An exposed tyrosine on a helix is the most distinctive residue of this site on an archaeal DUF192 domain-containing protein. Beside it lie several strands and a glycine-rich loop, and against them sits a 93-residue minibinder.

Target sequence: MAIRAPNGTERTTVRVAVADTQAERYEGLSGTAPLDDGEGLLFVHDRESTHAYVMRGMQYPLDIVFVADNGTVTRIHHASLPPAGAGGGDLTRYRGYGRFVLEVPRGYTNRTGVAPGDQVRVPERYR

Starting binder sequence: SPYNFKTVEELAEFLVKLFEELVKTGDMEGLEKKIQELVANPQNAKLLREVMEKYMGPGGYFPVDLTEEEYKLMVKVLRVIDKVLKEADEANQ

In silico complex, binder last:
Amino acid sequence: MAIRAPNGTERTTVRVAVADTQAERYEGLSGTAPLDDGEGLLFVHDRESTHAYVMRGMQYPLDIVFVADNGTVTRIHHASLPPAGAGGGDLTRYRGYGRFVLEVPRGYTNRTGVAPGDQVRVPERYR
Amino acid sequence: SPYNFKTVEELAEFLVKLFEELVKTGDMEGLEKKIQELVANPQNAKLLREVMEKYMGPGGYFPVDLTEEEYKLMVKVLRVIDKVLKEADEANQ
Repeated sequence: MAIRAPNGTERTTVRVAVADTQAERYEGLSGTAPLDDGEGLLFVHDRESTHAYVMRGMQYPLDIVFVADNGTVTRIHHASLPPAGAGGGDLTRYRGYGRFVLEVPRGYTNRTGVAPGDQVRVPERYR
Repeated sequence: SPYNFKTVEELAEFLVKLFEELVKTGDMEGLEKKIQELVANPQNAKLLREVMEKYMGPGGYFPVDLTEEEYKLMVKVLRVIDKVLKEADEANQ
């Protein structure tokens, strides 16, 4: 899955698994071993809207990249692990507008130059 | 179907009771059968999707204070609901 600057320069290519059911989105990457650079999880929503993400049960920090239906990066959060023993009501809500959300290792967007306004080529089968 | 829910809140309360019973008994097969009976009515299937969207957001977004074991069980319940809803949609095509 390619990500390009507005001028067409390629920032990176990310190999993604997909979370496109309610259970898959709810679980996310919780309890998983750390992703390597260039790996990600693509969350697919039925519609473009404001969505909120939490870091429940995560073992490593993430960059959370919100993507509009047209592929434009709208927001990037550099998300931290929650405090040990944090209850559900205490979890930080990472909000953004989009139809797709890409989770990658924290710092990956800075290391590759991915920024708001960039273009993510989401495969047609997820549209 | 013996299930006649009018609101998202009525169905959500019923699902909480089903989950509490599952925690006590471990009877996932019984839970699956009840969800299958529930979604045999397309109106209840629609309400169930609305409950999931409202309360079961990404990354565990709607957290009640669940133990780690209850969280794992909730993920399994969501997988059953996803499967049963998919099967119901296919039967209605």

All structures and changes in binding described here are computed predictions, and none has been measured.

That tyrosine, target Tyr26, is surrounded by binder Met56 and by Tyr71, Met74, Val75 and Leu78 of the binder's fourth helix. The loop between binder helices 3 and 4 runs along the target's strands. Each design is made from the best so far, called the incumbent, and compared with it.

## Design 1: Y61Q

In the binder loop, Y61Q replaces a tyrosine that rests against target Ala52 and Arg93. The design is predicted to bind better and becomes the incumbent. Gln61 hydrogen-bonds to the backbone of target Ala52 and touches Val54, suggesting that a flexible amide suits this exposed stretch of backbone better than a ring does.

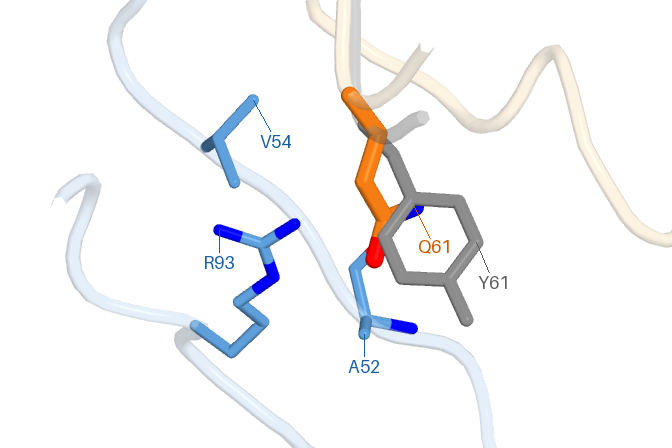
Y61Q beside target Ala52, Val54 and Arg93, with the old side chain in gray, the new one in orange and target residues in blue. Throughout, dashed lines are the polar contacts of just the one model drawn; the discussion ignores those that don't recur across predictions.

## Design 2: V64Q

V64Q alters a loop valine that lies against target Gly88 and Gly89, sharing a backbone hydrogen bond with Gly88. Predicted affinity is essentially unchanged, so the incumbent stays. Gln64 touches both glycines without that bond, while binder Gly59 gains a backbone bond to target Arg56. The loss and gain may cancel.

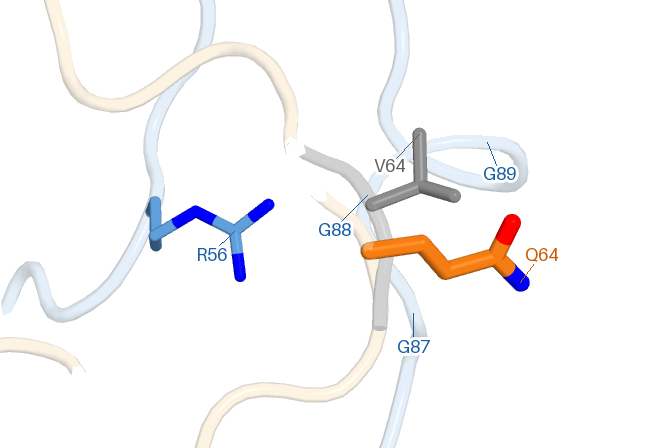
V64Q with target Arg56, Gly87, Gly88 and Gly89.

## Design 3: Q61L

Q61L exchanges the glutamine bonded to the backbone of target Ala52 for a hydrophobic residue. The predicted effect is negative, and Gln61 is kept. Leucine contacts target Val54 and Arg93, and its backbone bonds to Arg56, but its side chain cannot hydrogen-bond. With glutamine ahead of both tyrosine and leucine, the polar contact probably matters more than packing here.

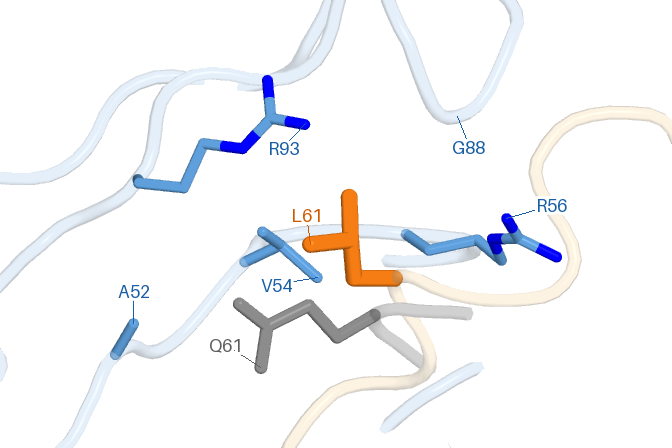
Q61L among target Ala52, Val54, Arg56 and Arg93.

## Design 4: M52Y+L66E

Binder Met52, in helix 3, meets target Gln22 through packing and a backbone hydrogen bond, while loop residue Leu66 only grazes target Tyr26. With M52Y+L66E, predicted affinity decreases sharply, and both mutations are dropped. The model finds no reliable placement for the binder, so there are no contacts to show which mutation is responsible.

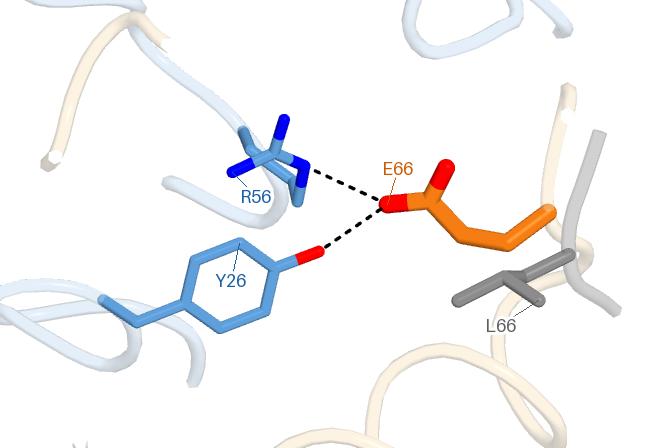
L66E near target Tyr26 and Arg56.

## Design 5: M56I

M56I changes a loop methionine that touches target Gln22 and Tyr26 and bonds to Gln22 through its backbone. The mutation is predicted to diminish binding and is set aside. Ile56 retains only the Tyr26 contact, and binder Val75 loses touch with target Glu27. The shorter, branched side chain seems unable to span Gln22 and Tyr26.

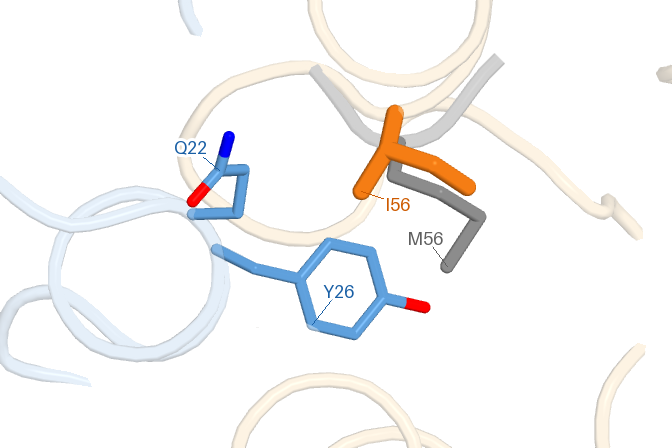
M56I beside target Gln22 and Tyr26.

## Design 6: M52K

M52K puts a positive charge in place of the binder methionine lying against target Gln22. This design is predicted to bind much worse, so Met52 remains. No dependable complex emerges to explain why, but this time a single mutation is responsible. Lysine is about as long as methionine, which hints that the position tolerates charge poorly.

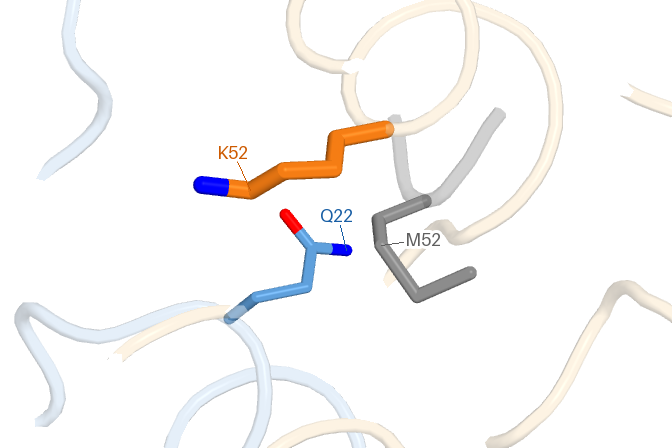
M52K next to target Gln22.

## Design 7: D65K+Y71F

D65K+Y71F changes a loop aspartate with no lasting target contact and a helix 4 tyrosine touching target Tyr26, Ser30 and Arg56. Predicted affinity increases, and both mutations join Y61Q in the incumbent.

Lys65 hydrogen-bonds to the backbone of target Gly85 and lies along Gly87, while Phe71 keeps the tyrosine's partners. Binder Pro58 also gains contact with target Arg25, and the backbone of binder Gly60 bonds to target Arg93. Lysine plausibly suits the exposed carbonyls of a glycine-rich loop, and the tyrosine hydroxyl looks dispensable, but neither mutation is tested alone.

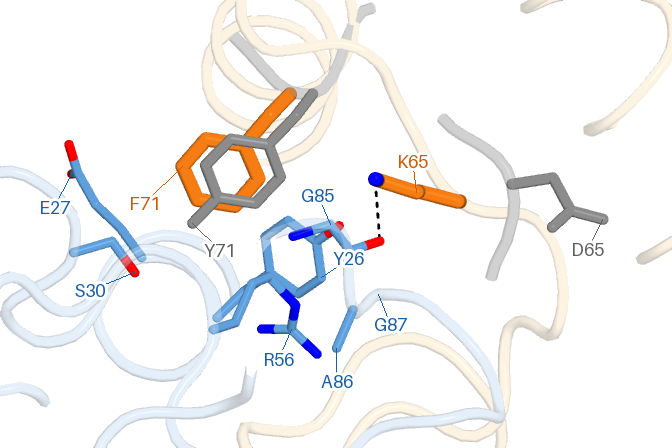
D65K+Y71F with target Tyr26, Ser30, Arg56, Gly85 and Gly87.

## Design 8: K65Y+L78W

K65Y+L78W places aromatic rings where binder Lys65 meets target Gly85 and Gly87, and where binder Leu78 sits against target Ala23 and Tyr26. The predicted effect is strongly negative, and the incumbent stands. The binder's position becomes uncertain. Tryptophan may crowd the facing helices, although losing the lysine's bond could also contribute.

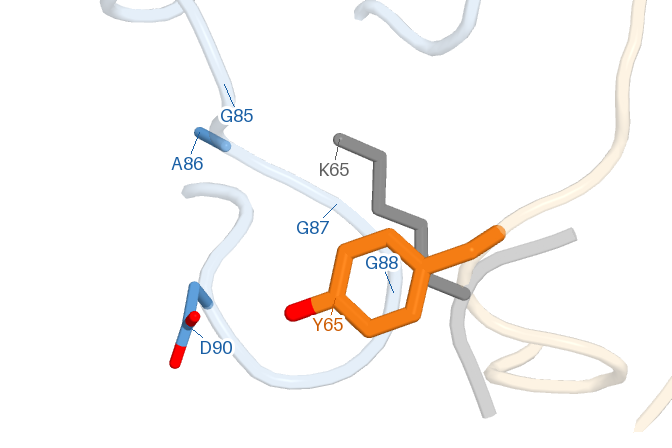
K65Y alongside target Gly85, Ala86, Gly87 and Gly88.

## Design 9: D82E

D82E lengthens a helix 4 aspartate that hydrogen-bonds to target Thr21 and to the backbone of Gln22 and Ala23. Predicted binding stays about level, and Asp82 is retained. Glutamate keeps the backbone bonds but loses the one to Thr21. Backbone NH groups at the start of a helix attract carboxylates, which may be why either acid serves.

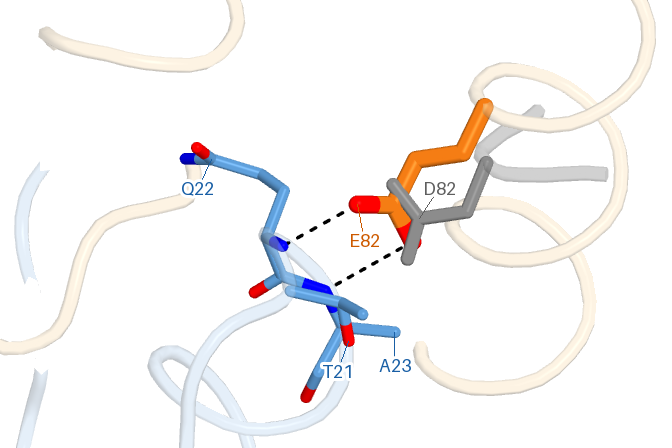
D82E at target Thr21, Gln22 and Ala23.

## Design 10: L31Y+A88V

L31Y+A88V alters residues in binder helices 2 and 4 that have no persistent contact with the target. The predicted effect is about neutral, and neither is carried forward. The replacements likewise stay out of the interface, which probably explains the result, although binder Met56 picks up packing against target Gln22.

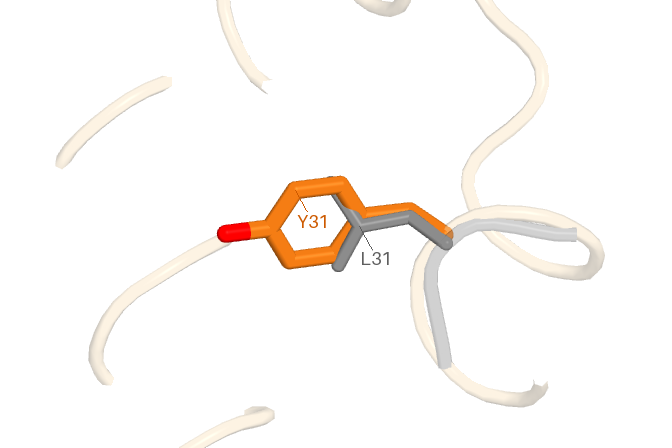
L31Y, with no target residue near enough to be drawn.

## Design 11: D82Y

D82Y swaps the acid bonded to target Thr21, Gln22 and Ala23 for an aromatic residue. It is predicted to diminish binding greatly and is discarded. Tyr82 merely brushes Gln22, and other contacts vanish, including binder Met56's backbone bond to it. Since glutamate is tolerated, the likely need is a carboxylate to cap the target helix.

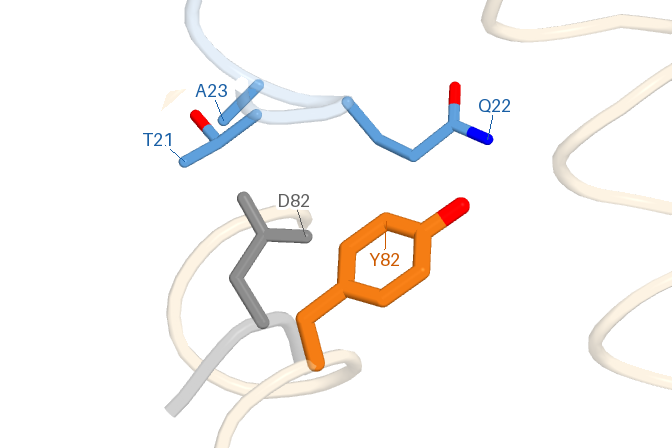
D82Y facing target Thr21, Gln22 and Ala23.

## Design 12: G59I

G59I adds a side chain to a loop glycine whose backbone bonds to target Ala52 and Arg93. Predicted affinity decreases steeply, leaving the incumbent in place. Ile59 keeps the Ala52 bond, leans on Ala52 and Arg93 and bonds through its backbone to target Arg56, while binder Gly60 loses its bond to Arg93. Added contacts need not help: branching so close to the backbone may strain the loop.

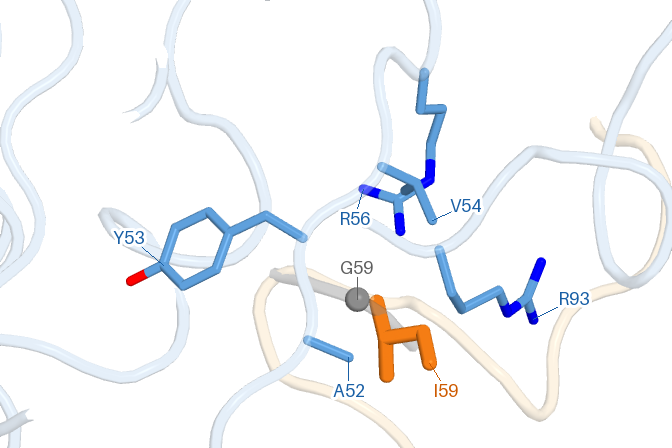
G59I among target Ala52, Tyr53, Val54, Arg56 and Arg93.

## Design 13: P58K

P58K replaces a loop proline nestled against target Arg25, His45 and Tyr53. The design is predicted to bind worse, so proline stays. Lys58 touches target Phe43 and Tyr53, and the salt bridge from binder Glu53 to target Arg47 disappears. Proline's rigidity may help hold the loop in shape, and a positive charge may be unwelcome near these arginines.

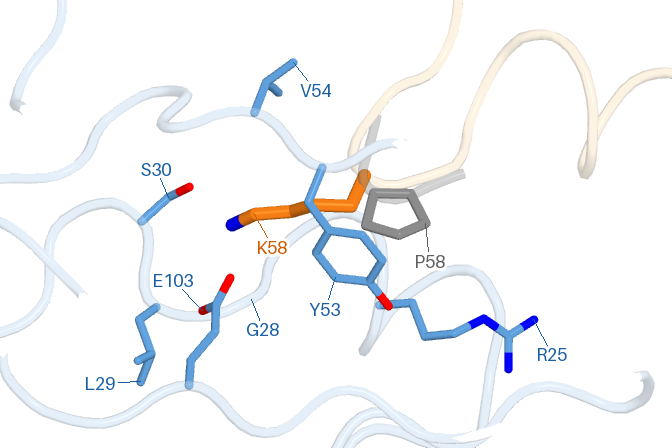
P58K with target Arg25, Tyr53, Val54 and Glu103.

## Design 14: G60L

Binder Gly60 bonds to target Arg93 through its backbone, and G60L gives it a hydrophobic side chain. The predicted effect is negative, and the mutation is dropped. Leu60 lacks that bond and only skims target Tyr26. Gains elsewhere, including a salt bridge from binder Glu68 to target Arg56, apparently do not compensate.

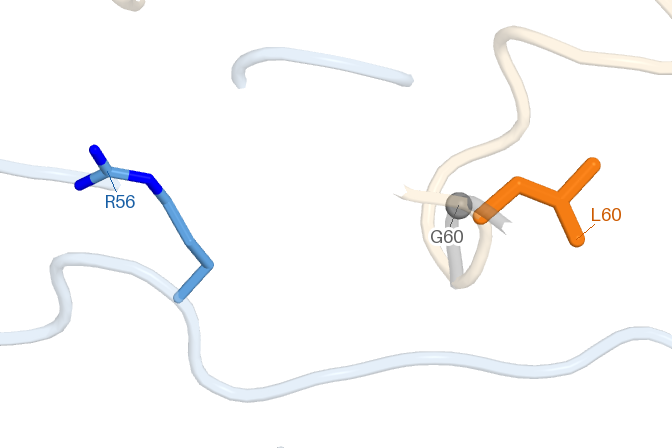
G60L near target Arg56.

## Design 15: G60Q

G60Q places a polar side chain on the same glycine, the one bonded to target Arg93. Predicted affinity decreases, and Gly60 stays. Gln60 finds no stable partner, although binder Gln61 gains contacts with target Gly88 and Gly89. Since hydrophobic and polar replacements both fall short, the loop probably depends on glycine's small size or backbone freedom.

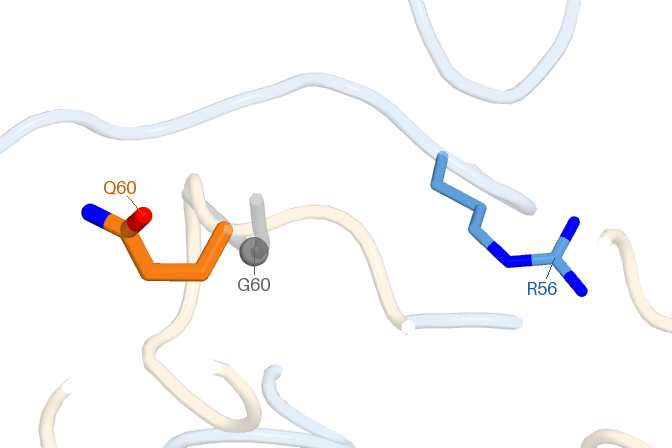
G60Q beside target Arg56.

## Design 16: V75R+D82K

V75R+D82K changes two helix 4 residues: the valine against target Tyr26 and Glu27, and the aspartate bonded to target Thr21, Gln22 and Ala23. The pair is predicted to bind far worse and is rejected. No trustworthy arrangement of the complex results. Lysine at the helix cap is a plausible cause, but arginine could also disturb the packing around Tyr26.

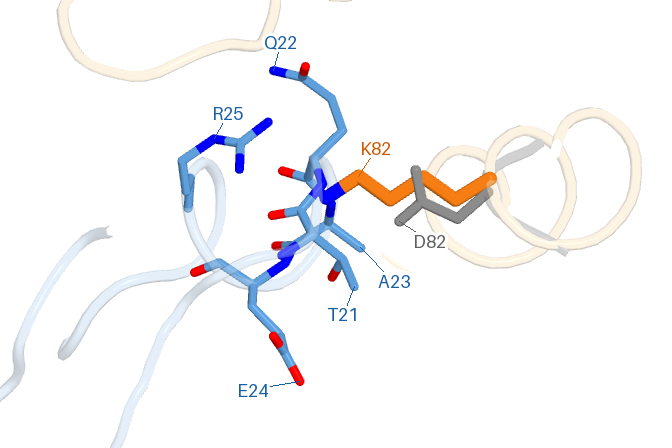
D82K, with the variant laid onto the earlier design's pose, near target Thr21, Gln22 and Ala23.

## Design 17: G59M

G59M puts methionine at the loop glycine whose backbone bonds to target Ala52 and Arg93. The mutation is predicted to boost binding and enters the incumbent.

The backbone of Met59 bonds instead to those of target Arg25 and Tyr26, and the residue settles among target Gly28, Phe43, Tyr53, Val54, Met58 and Glu103. Its neighbors adjust: binder Pro58 trades target Arg25 and His45 for Phe43, Gly60 bonds to target Tyr26 instead of Arg93, and Gln61 regains its bond to target Ala52. A long, unbranched side chain can apparently reach a largely hydrophobic pocket that isoleucine cannot.

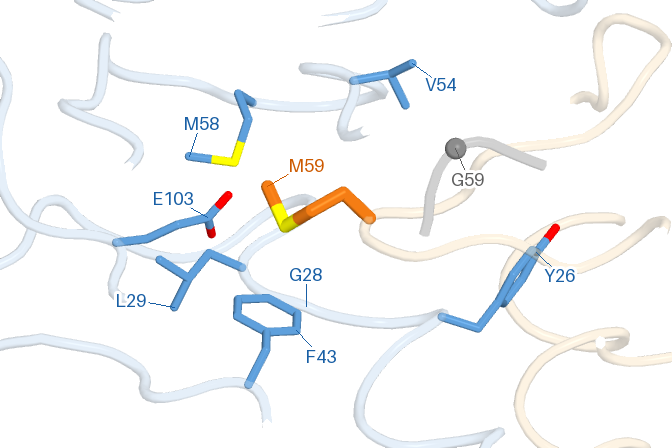
G59M, with the old binder laid onto the new pose, among target Tyr26, Gly28, Phe43, Val54, Met58 and Glu103.

## Design 18: M59Q+L66D

M59Q+L66D replaces the pocket-filling methionine and a loop leucine that lightly touches target Tyr26 and Arg56. Predicted affinity decreases greatly, and the incumbent holds. The binder shifts, with Gln59 outside the pocket against target Ala52 and Asp66 bonded to the backbone of target Gly88. A polar amide probably suits the pocket poorly, though the change at position 66 may share responsibility.

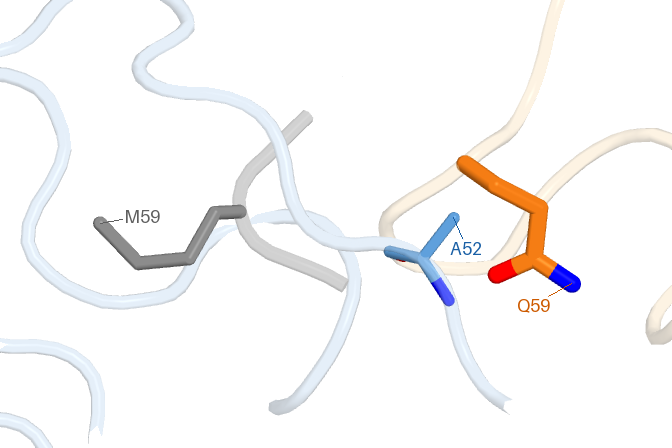
M59Q, with the old binder laid onto the new pose, beside target Ala52.

## Design 19: K65I+E68W

K65I+E68W puts hydrophobic residues in place of binder Lys65, bonded to target Gly85, and binder Glu68, salt-bridged to target Arg56. The predicted effect is severely negative, and neither is adopted. The complex cannot be modelled with confidence. Neither new side chain could make its predecessor's polar contact, a possible explanation, but their effects cannot be separated.

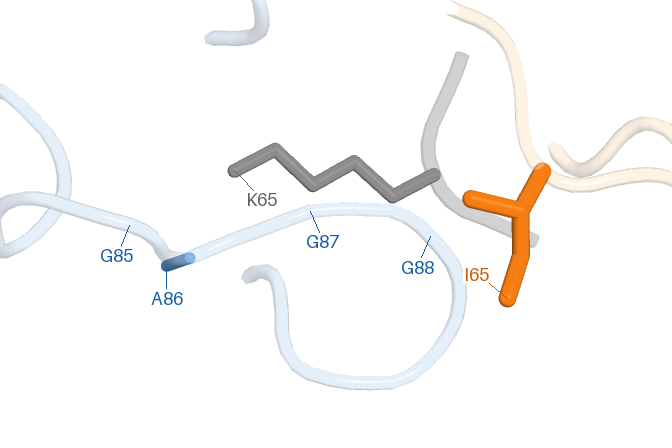
K65I, with the variant laid onto the earlier design's pose, along target Gly85, Ala86, Gly87 and Gly88.

## What the predictions favor

The best design overall is design 17, which carries G59M+Y61Q+D65K+Y71F. It is predicted to bind far better than the starting binder, and its interface is modelled with confidence.

Final binder sequence: SPYNFKTVEELAEFLVKLFEELVKTGDMEGLEKKIQELVANPQNAKLLREVMEKYMGPMGQFPVKLTEEEFKLMVKVLRVIDKVLKEADEANQ

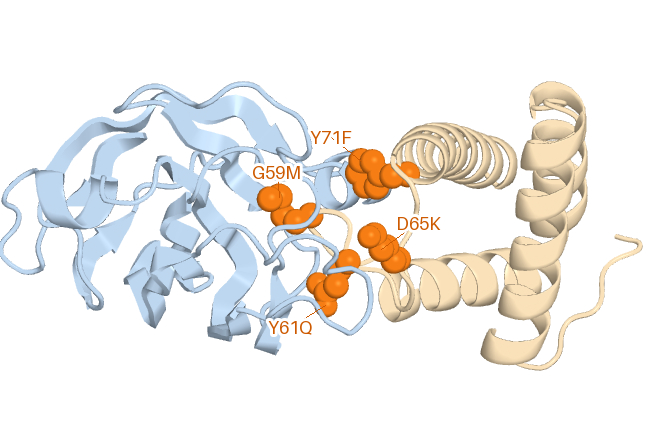
The final complex, with the target in pale blue, the binder in pale orange and side chains that differ from the start as orange spheres.

The predictions favor a binder that encloses target Tyr26 in hydrophobic side chains, here Met56, Phe71, Met74, Val75 and Leu78. They also favor an acid at binder position 82 to cap the target helix, and methionine at 52 against target Gln22. Salt bridges from binder Glu53, Glu68 and Arg79 to target Arg47, Arg56 and Glu27, respectively, flank this core, though none is tested by a single mutation.

In the binder loop, the preferred residues are a rigid proline at 58, a long, flexible methionine at 59 for the pocket by target Phe43, glycine at 60, and glutamine at 61 to bond with the target's backbone. Lysine at 65 reaches the glycine-rich loop, although its predicted benefit is seen only together with Phe71.

The models disfavor isoleucine at binder positions 56 and 59, lysine at 52 and 58, leucine or glutamine at 60, leucine at 61 and tyrosine at 82. Paired mutations warn, less specifically, against added bulk or charge around target Tyr26 and against making the binder's polar contacts hydrophobic.